The target is a helix-turn-helix transcriptional regulator from Enterobacterales.

Target sequence: MIGLRIKEERERLSLTQQGLADAIGVAKRTFIDWEKDRTSPTAVQLSALSEIGVDVLYVVTGMRSQPVVAPYESQEKKELMDAFDDMSPEQRRAILEVGKVLTQPKPSKFAS

Starting antibody Fv, with the heavy (H:) and light (L:) chains each numbered sequentially: VH: DVQLQESGPSLVKPSQTLSLTCSVTGDLVTYRQWSWIRKFPGNRLEYMGFVFPGDKAYYNPSLKSRISITRDTSKNQYYLDLNSVTTEDTATYYCANLNLEYWGQGTLVTVSA VL: DIVLTQSPATLSVTPGNSVSLSCRASQSVSNYLHWYQQKSHESPRLLIKYASRLESGIPSRFSGSGSGTDFTLSINSVETEDFGMYFCQQHEALLRTFGGGTKLEIK

A model of the two together, with the target as the first chain:
Amino acid sequence: MIGLRIKEERERLSLTQQGLADAIGVAKRTFIDWEKDRTSPTAVQLSALSEIGVDVLYVVTGMRSQPVVAPYESQEKKELMDAFDDMSPEQRRAILEVGKVLTQPKPSKFAS
Amino acid sequence: DVQLQESGPSLVKPSQTLSLTCSVTGDLVTYRQWSWIRKFPGNRLEYMGFVFPGDKAYYNPSLKSRISITRDTSKNQYYLDLNSVTTEDTATYYCANLNLEYWGQGTLVTVSA
Amino acid sequence: DIVLTQSPATLSVTPGNSVSLSCRASQSVSNYLHWYQQKSHESPRLLIKYASRLESGIPSRFSGSGSGTDFTLSINSVETEDFGMYFCQQHEALLRTFGGGTKLEIK
Repeated sequence: MIGLRIKEERERLSLTQQGLADAIGVAKRTFIDWEKDRTSPTAVQLSALSEIGVDVLYVVTGMRSQPVVAPYESQEKKELMDAFDDMSPEQRRAILEVGKVLTQPKPSKFAS
Repeated sequence: DVQLQESGPSLVKPSQTLSLTCSVTGDLVTYRQWSWIRKFPGNRLEYMGFVFPGDKAYYNPSLKSRISITRDTSKNQYYLDLNSVTTEDTATYYCANLNLEYWGQGTLVTVSA
Repeated sequence: DIVLTQSPATLSVTPGNSVSLSCRASQSVSNYLHWYQQKSHESPRLLIKYASRLESGIPSRFSGSGSGTDFTLSINSVETEDFGMYFCQQHEALLRTFGGGTKLEIK
């Protein structure tokens, strides 16, 4: 699951396995093992992937980060904002804490 | 349609910094990788490097950290700075996307005293 | 660096005849080998990507073949607008490299 999403992100960025491995300083074999779900990147390696534009939230969770300036993501933003407006103060705080965690690409260790 | 256009000085003196701008229309600089390439007299092409969506850049090792590629997403532009130029840096400079499908017109930069 | 060696350096041809241009890589680039045409005072134009995939808008007289280290660009029935420089380019490695080019000129 994580491996497939790593492959999808590499292909979206138009990088070869060798090219992406070189960009983040890992051996090609290590990167291939990630895509095949034999091993997974460490948190440091996820940080390196994020620095070159890999959506590490998507890699870890399957949920994509929102583009900041794309007008066509406004439908999703509108849906989120409408839901937020209907929430209680306690629910709003919970969502803000989730948003804070999700915008810092440090995936939960309990999944490992 | 994606269009790229280089701008900057056509003449630079040795030891100065060559600075070029690429203006992009039809796509957002934010979400893709953007390249600089140069063609020397005698038709030799050299890939100089590119900038990632995460603002990290990759540089051709032959440029020995003389090179900087940056971007300004609010202007939808990206930039080349090449430090300490010599006459061997005289070339036509191109901007392009990562996979070199879309190229600017190119700008000739002459390094001469 | 992955070195791409193009041959011949210059190829003279009478319009209507067919030609083949060679590109050899110093190590395998799989199918990440691409062909460009550059005419005087123009930017490079992508002709073939991934060794054999014809780019949209390029005439079908152009074709590409090969994989690994040995690649060929073929032009069937060369037309007068085909004269100019031809470059191969690889992106298997993060550092993109180009061949030295083949000049196609009228015989």

Every structure and binding effect described here is computed rather than measured.

## Round 1: CDR-H3 and CDR-L1

Computationally, the binder carrying H:Leu98 to Asn, H:Asn99 to Gln and L:Tyr32 to Phe binds far less favorably than the starting design, which remains the parent sequence, the best so far.

Both heavy-chain positions go from grazing the target to hydrogen bonding with its Ser14, and L:Phe32 rests on target Thr16 as the tyrosine does. Elsewhere, H:Phe52 gains packing on target Leu15, while H:Gln33 loses its packing on target Leu13. The new hydrogen bonds may not repay the cost of stripping water from polar groups.

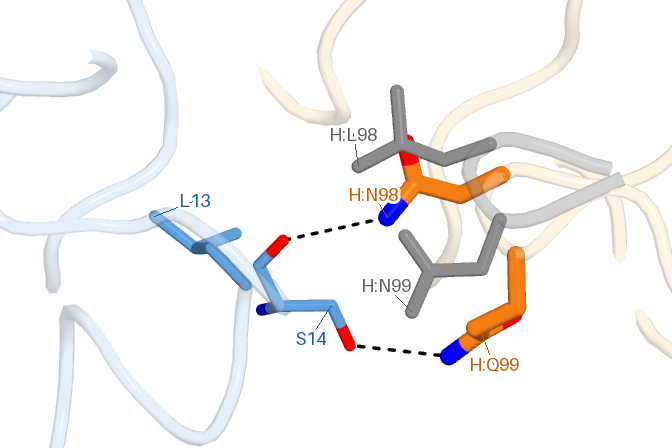
H:Leu98 to Asn and H:Asn99 to Gln near target Leu13 and Ser14, with the old binder laid onto the new pose (old side chains gray, new ones orange, target residues blue). Only one of the repeated predictions is pictured each time, with dashes for its possible hydrogen bonds; some don't hold up in repeat predictions, and the text doesn't count them.

## Round 2: CDR-H1 and CDR-L3

After H:Leu28 to Met, H:Tyr31 to Arg and L:Leu94 to Phe, predicted binding is much worse than that of the parent sequence.

In the parent, H:Tyr31 lies against target Pro67 and Val69, L:Leu94 fits against Gly19, Asp22 and Ala23 on a target helix, and H:Leu28 makes no lasting contact. The variant cannot be placed reliably, so it is only a guess that phenylalanine crowds the helix or that arginine replaces the tyrosine ring poorly.

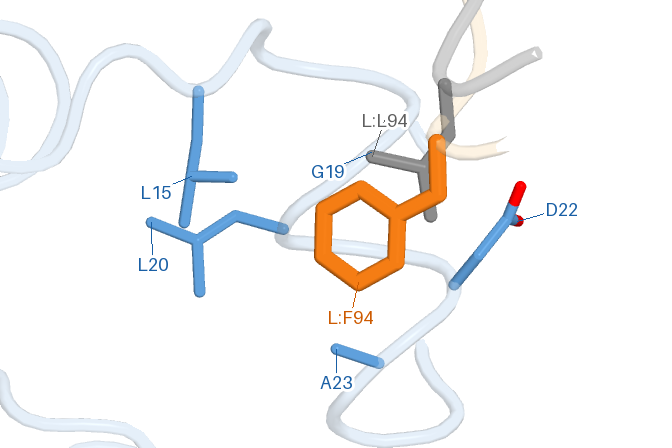
L:Leu94 to Phe beside target Gly19, Asp22 and Ala23.

## Round 3: CDR-H2 and the light chain

The variant with H:Phe52 to Tyr, H:Gly54 to Val, L:Tyr32 to Gln and L:Leu94 to Gly shows a large loss in computed affinity.

The parent's H:Phe52 touches target Ala23 and Ile52, a nonpolar patch that may not welcome a hydroxyl. Valine adds bulk near target Glu51 to Gly53, while the light-chain mutations remove the ring on target Thr16 and the leucine on the helix. No dependable pose emerges to separate these possibilities.

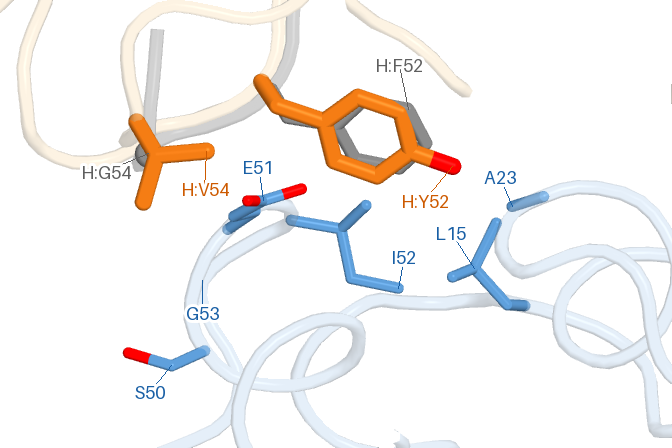
H:Phe52 to Tyr and H:Gly54 to Val, laid onto the parent's pose near target Ala23, Glu51 and Ile52.

## Round 4: H:Lys56 and H:Asn99

Carrying H:Lys56 to Gln and H:Asn99 to Tyr, the antibody is expected to be a far weaker binder than the parent sequence.

H:Lys56 hydrogen bonds to the backbone of target Ala23 and lies against target Glu51, so glutamine removes a positive charge beside an acid. Tyrosine puts a large ring where H:Asn99 only brushes target Ser14. Either could hurt, but the new contacts are too uncertain to read.

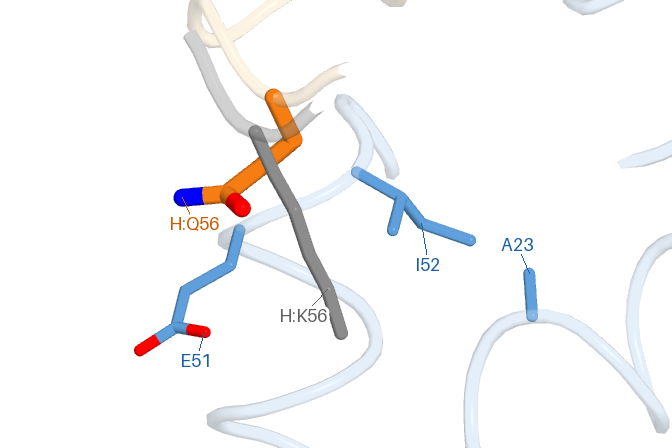
H:Lys56 to Gln with target Ala23, Glu51 and Ile52.

## Round 5: Neighbors in CDR-H2

The variant with H:Gly54 to Asp and H:Asp55 to Glu is predicted to engage the target much less strongly than the parent sequence.

Both original residues sit just within reach of target Glu51. Adding another carboxylate there plausibly causes repulsion, though there is no trustworthy pose to confirm it.

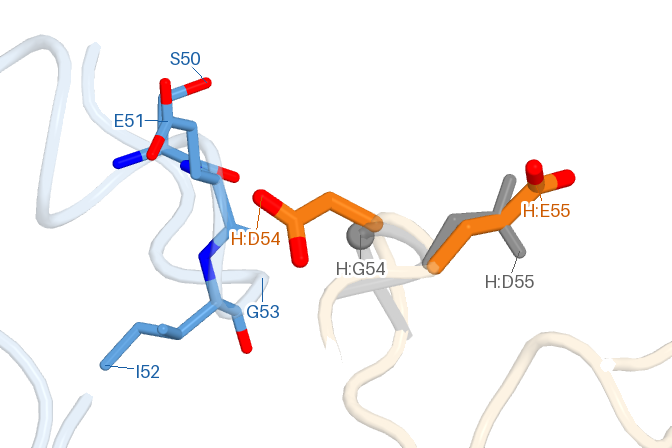
H:Gly54 to Asp and H:Asp55 to Glu, laid onto the parent's pose beside target Ser50 to Gly53.

## Round 6: Polar side chains on both chains

In the calculations, the binder carrying H:Gln33 to Val, H:Lys56 to Ile, H:Asn99 to Thr and L:Glu92 to Tyr compares very unfavorably with the parent sequence, still the starting design.

In the parent, H:Gln33 and H:Lys56 hydrogen bond to the target backbone at Leu13 and Ala23, L:Glu92 forms a salt bridge with target Lys28, and H:Asn99 is peripheral. Valine and isoleucine side chains cannot hydrogen bond, and tyrosine lacks the charge, which may be why the variant finds no clear binding position.

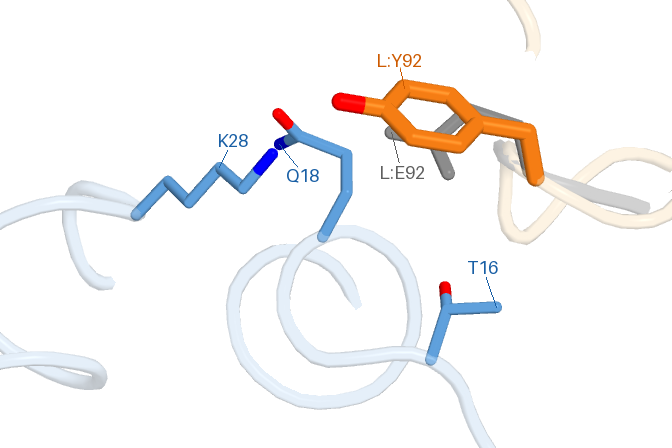
L:Glu92 to Tyr, laid onto the parent's pose near target Thr16, Gln18 and Lys28.

## Round 7: The heavy-chain loops and CDR-L1

After H:Thr30 to Arg, H:Pro53 to Ile, H:Leu98 to Phe and L:Tyr32 to His, predicted binding is better than that of the parent sequence. All four mutations carry forward.

H:Arg30 forms salt bridges with target Asp82 and Asp85, where threonine has no stable contact. H:Phe98 settles on the target loop at Ser14 and Leu15, which leucine only skims. L:His32 keeps the contact with target Thr16, while H:Ile53 touches target Leu13 more lightly than proline does.

The pose shifts, and H:Lys56 trades its hydrogen bond to target Ala23 for a salt bridge with target Glu51. The charge pairs and aromatic packing are plausible contributors, but no mutation can be credited alone.

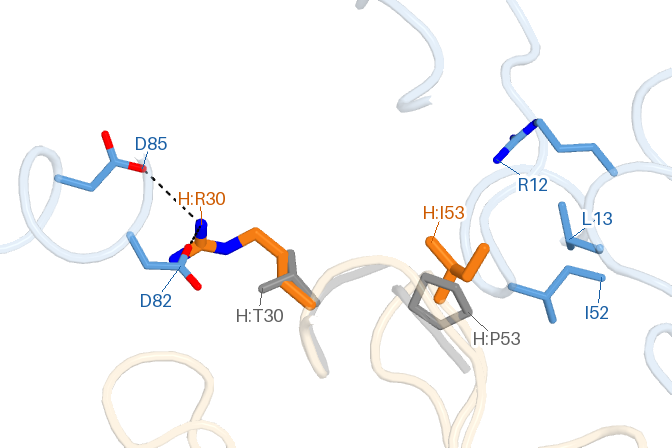
H:Pro53 to Ile and H:Thr30 to Arg with target Leu13, Ile52, Asp82 and Asp85, the old binder laid onto the new pose.

## Round 8: H:Arg32 and H:Gly54

The variant with H:Arg32 to Gly and H:Gly54 to Thr shows a gain in computed affinity and becomes the parent sequence.

Removing H:Arg32 gives up only a faint contact with target Val69 to Pro71. H:Thr54 hydrogen bonds to the backbone of target Glu51, replacing glycine's backbone bond to target Ile52. As the pose shifts, H:Lys56 meets target Ile52 and H:Phe52 leaves target Leu15 and Ala23. A small, neutral hydrogen-bond donor may suit this helix end, although losing the arginine could matter too.

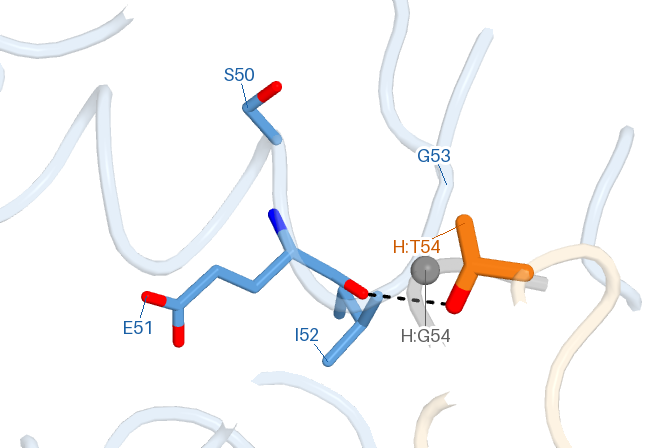
H:Gly54 to Thr beside target Ser50 to Gly53.

## Round 9: H:Gln33, L:His32 and L:Glu92

Carrying H:Gln33 to Glu, L:His32 to Asn and L:Glu92 to Ser, the antibody is expected to bind far more weakly than the parent sequence.

It adopts a different pose, with H:Glu33 hydrogen bonding to target Thr16 instead of Leu13. Both light-chain positions let go, losing their contacts with target Thr16, Gln18, Gly19 and Lys28. The new heavy-chain bonds apparently cannot compensate.

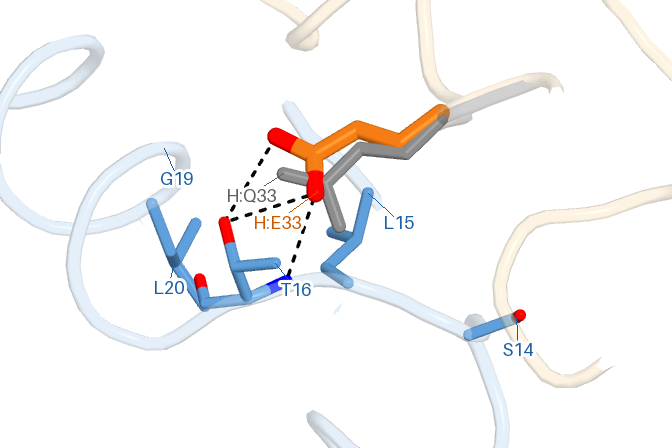
H:Gln33 to Glu near target Leu15 and Thr16, the old binder laid onto the new pose.

## Round 10: The rim of the interface

The variant with H:Asp55 to Gly, L:Arg53 to Thr and L:His91 to Asn is predicted to engage the target more strongly than the parent sequence, and takes its place.

Neither H:55 nor L:53 holds a contact before or after, and L:91 still only grazes target Thr16. Elsewhere, H:Phe52 regains target Ala23 and H:Ile53 loses target Gly53. Removing an acid near target Glu51 might help, but the contacts do not clearly explain the gain.

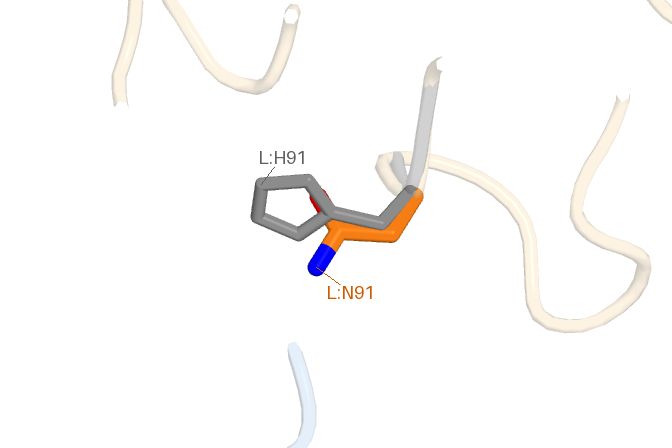
L:His91 to Asn, the old binder laid onto the new pose, with no target residue close enough to draw.

## Round 11: CDR-H2 and CDR-L2

Computationally, the binder carrying H:Thr54 to Gly, H:Tyr58 to Phe and L:Glu55 to His binds less favorably than the parent sequence.

Glycine recovers its backbone bond to target Ile52 but gives up threonine's hydrogen bond and packing at target Glu51. The other two positions make no consistent contact in either form. That points tentatively to the lost threonine, despite extra packing by H:Phe52 and H:Ile53.

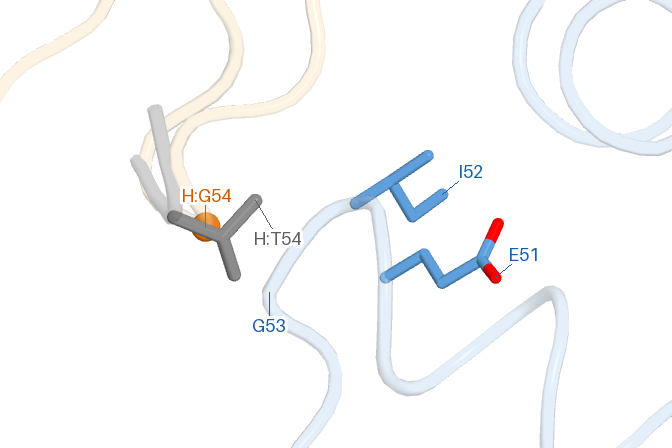
H:Thr54 to Gly beside target Glu51, Ile52 and Gly53, the old binder laid onto the new pose.

## Round 12: H:Thr54 and L:Glu55

After only H:Thr54 to Gly and L:Glu55 to His, predicted binding is worse than that of the parent sequence.

The same hydrogen-bond exchange appears at H:54, and the loss evidently does not require the H:Tyr58 mutation. Threonine's hold on target Glu51 remains the likelier explanation, though an indirect effect of L:His55 is not excluded.

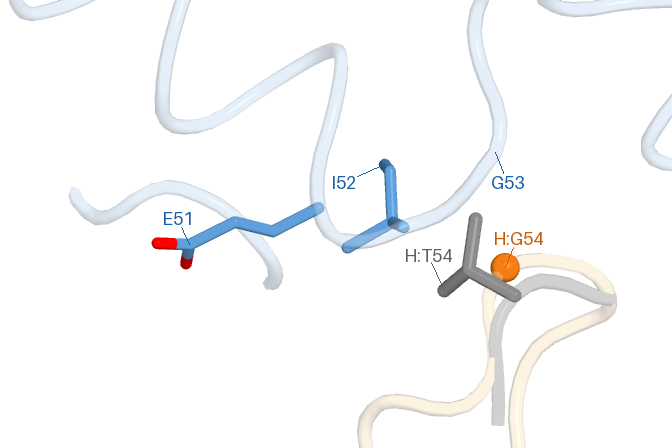
H:Thr54 to Gly with target Glu51 to Gly53, the old binder overlaid on this variant's pose.

## Round 13: CDR-H3 and CDR-L3

The variant with H:Phe98 to Met, L:Asn91 to Met and L:Ala93 to Val shows a loss in computed affinity.

H:Met98 still covers target Ser14 and Leu15, and both light-chain positions stay marginal. Their neighbors change more: L:Glu92 loses its backbone bond to target Gly19, and L:Leu94 loses its backbone bond and packing at target Asp22. The bulkier side chains may disturb how CDR-L3 lies along the helix.

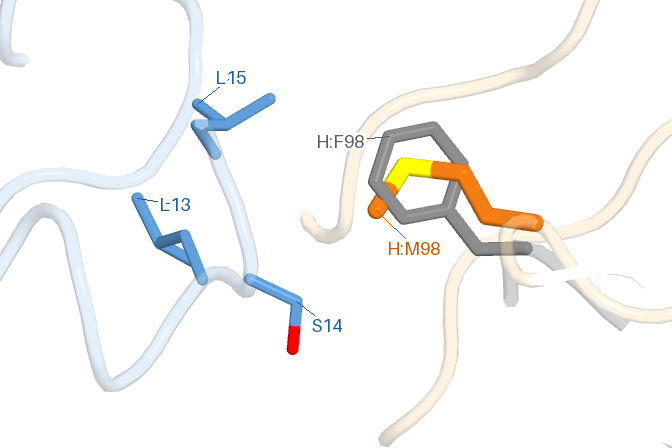
H:Phe98 to Met near target Leu13, Ser14 and Leu15, the old binder laid onto the new pose.

## Round 14: Along CDR-L3

Carrying L:Asn91 to Tyr, L:Glu92 to Asp and L:Leu94 to Ile, the antibody is expected to bind about as well as the parent sequence, which stays in place.

In a shifted pose, L:Tyr91 gains packing on target Thr16. The shorter L:Asp92 loses target Gln18 and the Lys28 salt bridge, and L:Ile94 loses target Ala23, yet their backbone bonds to target Thr16, Gly19 and Asp22 survive. Those bonds may matter more than the salt bridge, or the tyrosine may offset the losses.

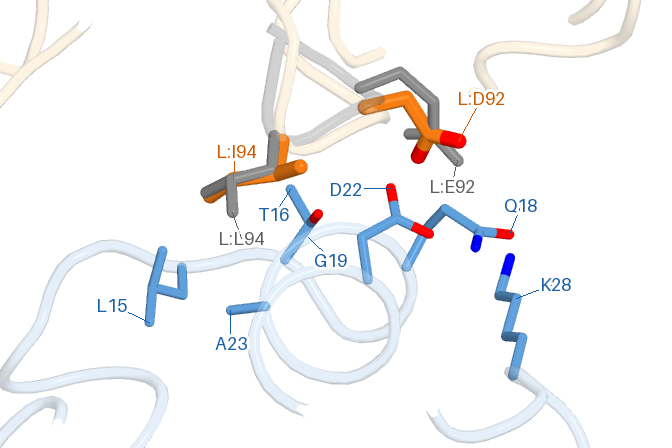
L:Leu94 to Ile and L:Glu92 to Asp with target Thr16, Gly19, Asp22, Ala23 and Lys28.

## Round 15: H:Phe52 and L:Glu92

The variant with H:Phe52 to Ile and L:Glu92 to Asn is predicted to engage the target far less strongly than the parent sequence.

It removes both the ring on target Ala23 and Ile52 and the negative charge facing target Lys28. With no reliable model of the complex, the loss cannot be assigned to either.

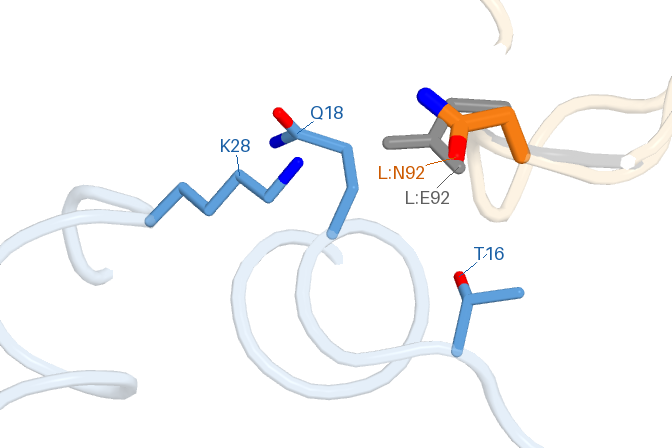
L:Glu92 to Asn, laid onto the parent's pose near target Thr16, Gln18 and Lys28.

## What the predictions favor

The best design comes from round 10, and its predicted binding is far better than that of the start. It carries H:Arg30, H:Gly32, H:Ile53, H:Thr54, H:Gly55, H:Phe98, L:His32, L:Thr53 and L:Asn91.

Final sequence: VH: DVQLQESGPSLVKPSQTLSLTCSVTGDLVRYGQWSWIRKFPGNRLEYMGFVFITGKAYYNPSLKSRISITRDTSKNQYYLDLNSVTTEDTATYYCANFNLEYWGQGTLVTVSA VL: DIVLTQSPATLSVTPGNSVSLSCRASQSVSNHLHWYQQKSHESPRLLIKYASTLESGIPSRFSGSGSGTDFTLSINSVETEDFGMYFCQQNEALLRTFGGGTKLEIK

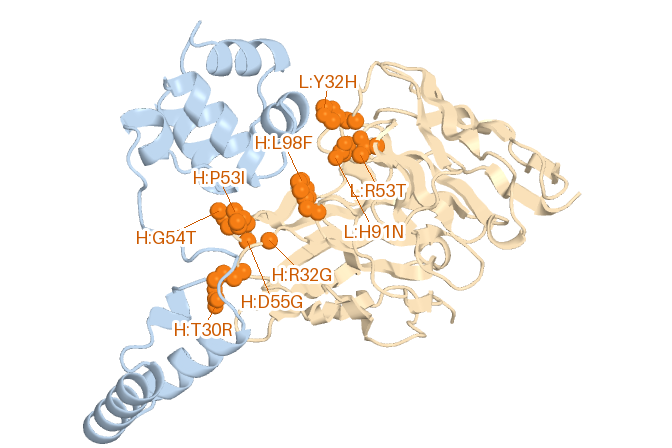
The whole final complex, with the target pale blue, the binder pale orange and side chains that differ from the start as orange spheres.

In this confidently modelled interface, the predictions favor hydrophobic side chains on the target's small and nonpolar residues: H:Phe52 on Ala23 and Ile52, H:Ile53 on Leu13, H:Phe98 on Ser14 and Leu15, and an aliphatic L:94 along the helix at Gly19 and Asp22. A ring at L:32 covers target Thr16.

Around that packing, they favor matched polar partners. H:Gln33 bonds to the backbone of target Leu13, while threonine at H:54 and lysine at H:56 hold target Glu51. An acid is favored at L:92, where glutamate reaches target Lys28, and the CDR-L3 backbone bonds to target Thr16, Gly19 and Asp22. The H:Arg30 salt bridges are less certain, since they are not among the final design's main contacts.

The predictions argue against adding negative charge near target Glu51, removing the charge at H:56 or L:92, replacing H:Gln33 or H:Phe52, and putting phenylalanine or glycine at L:94. Each warning comes from mutations made in combination, so none is established for a single residue alone.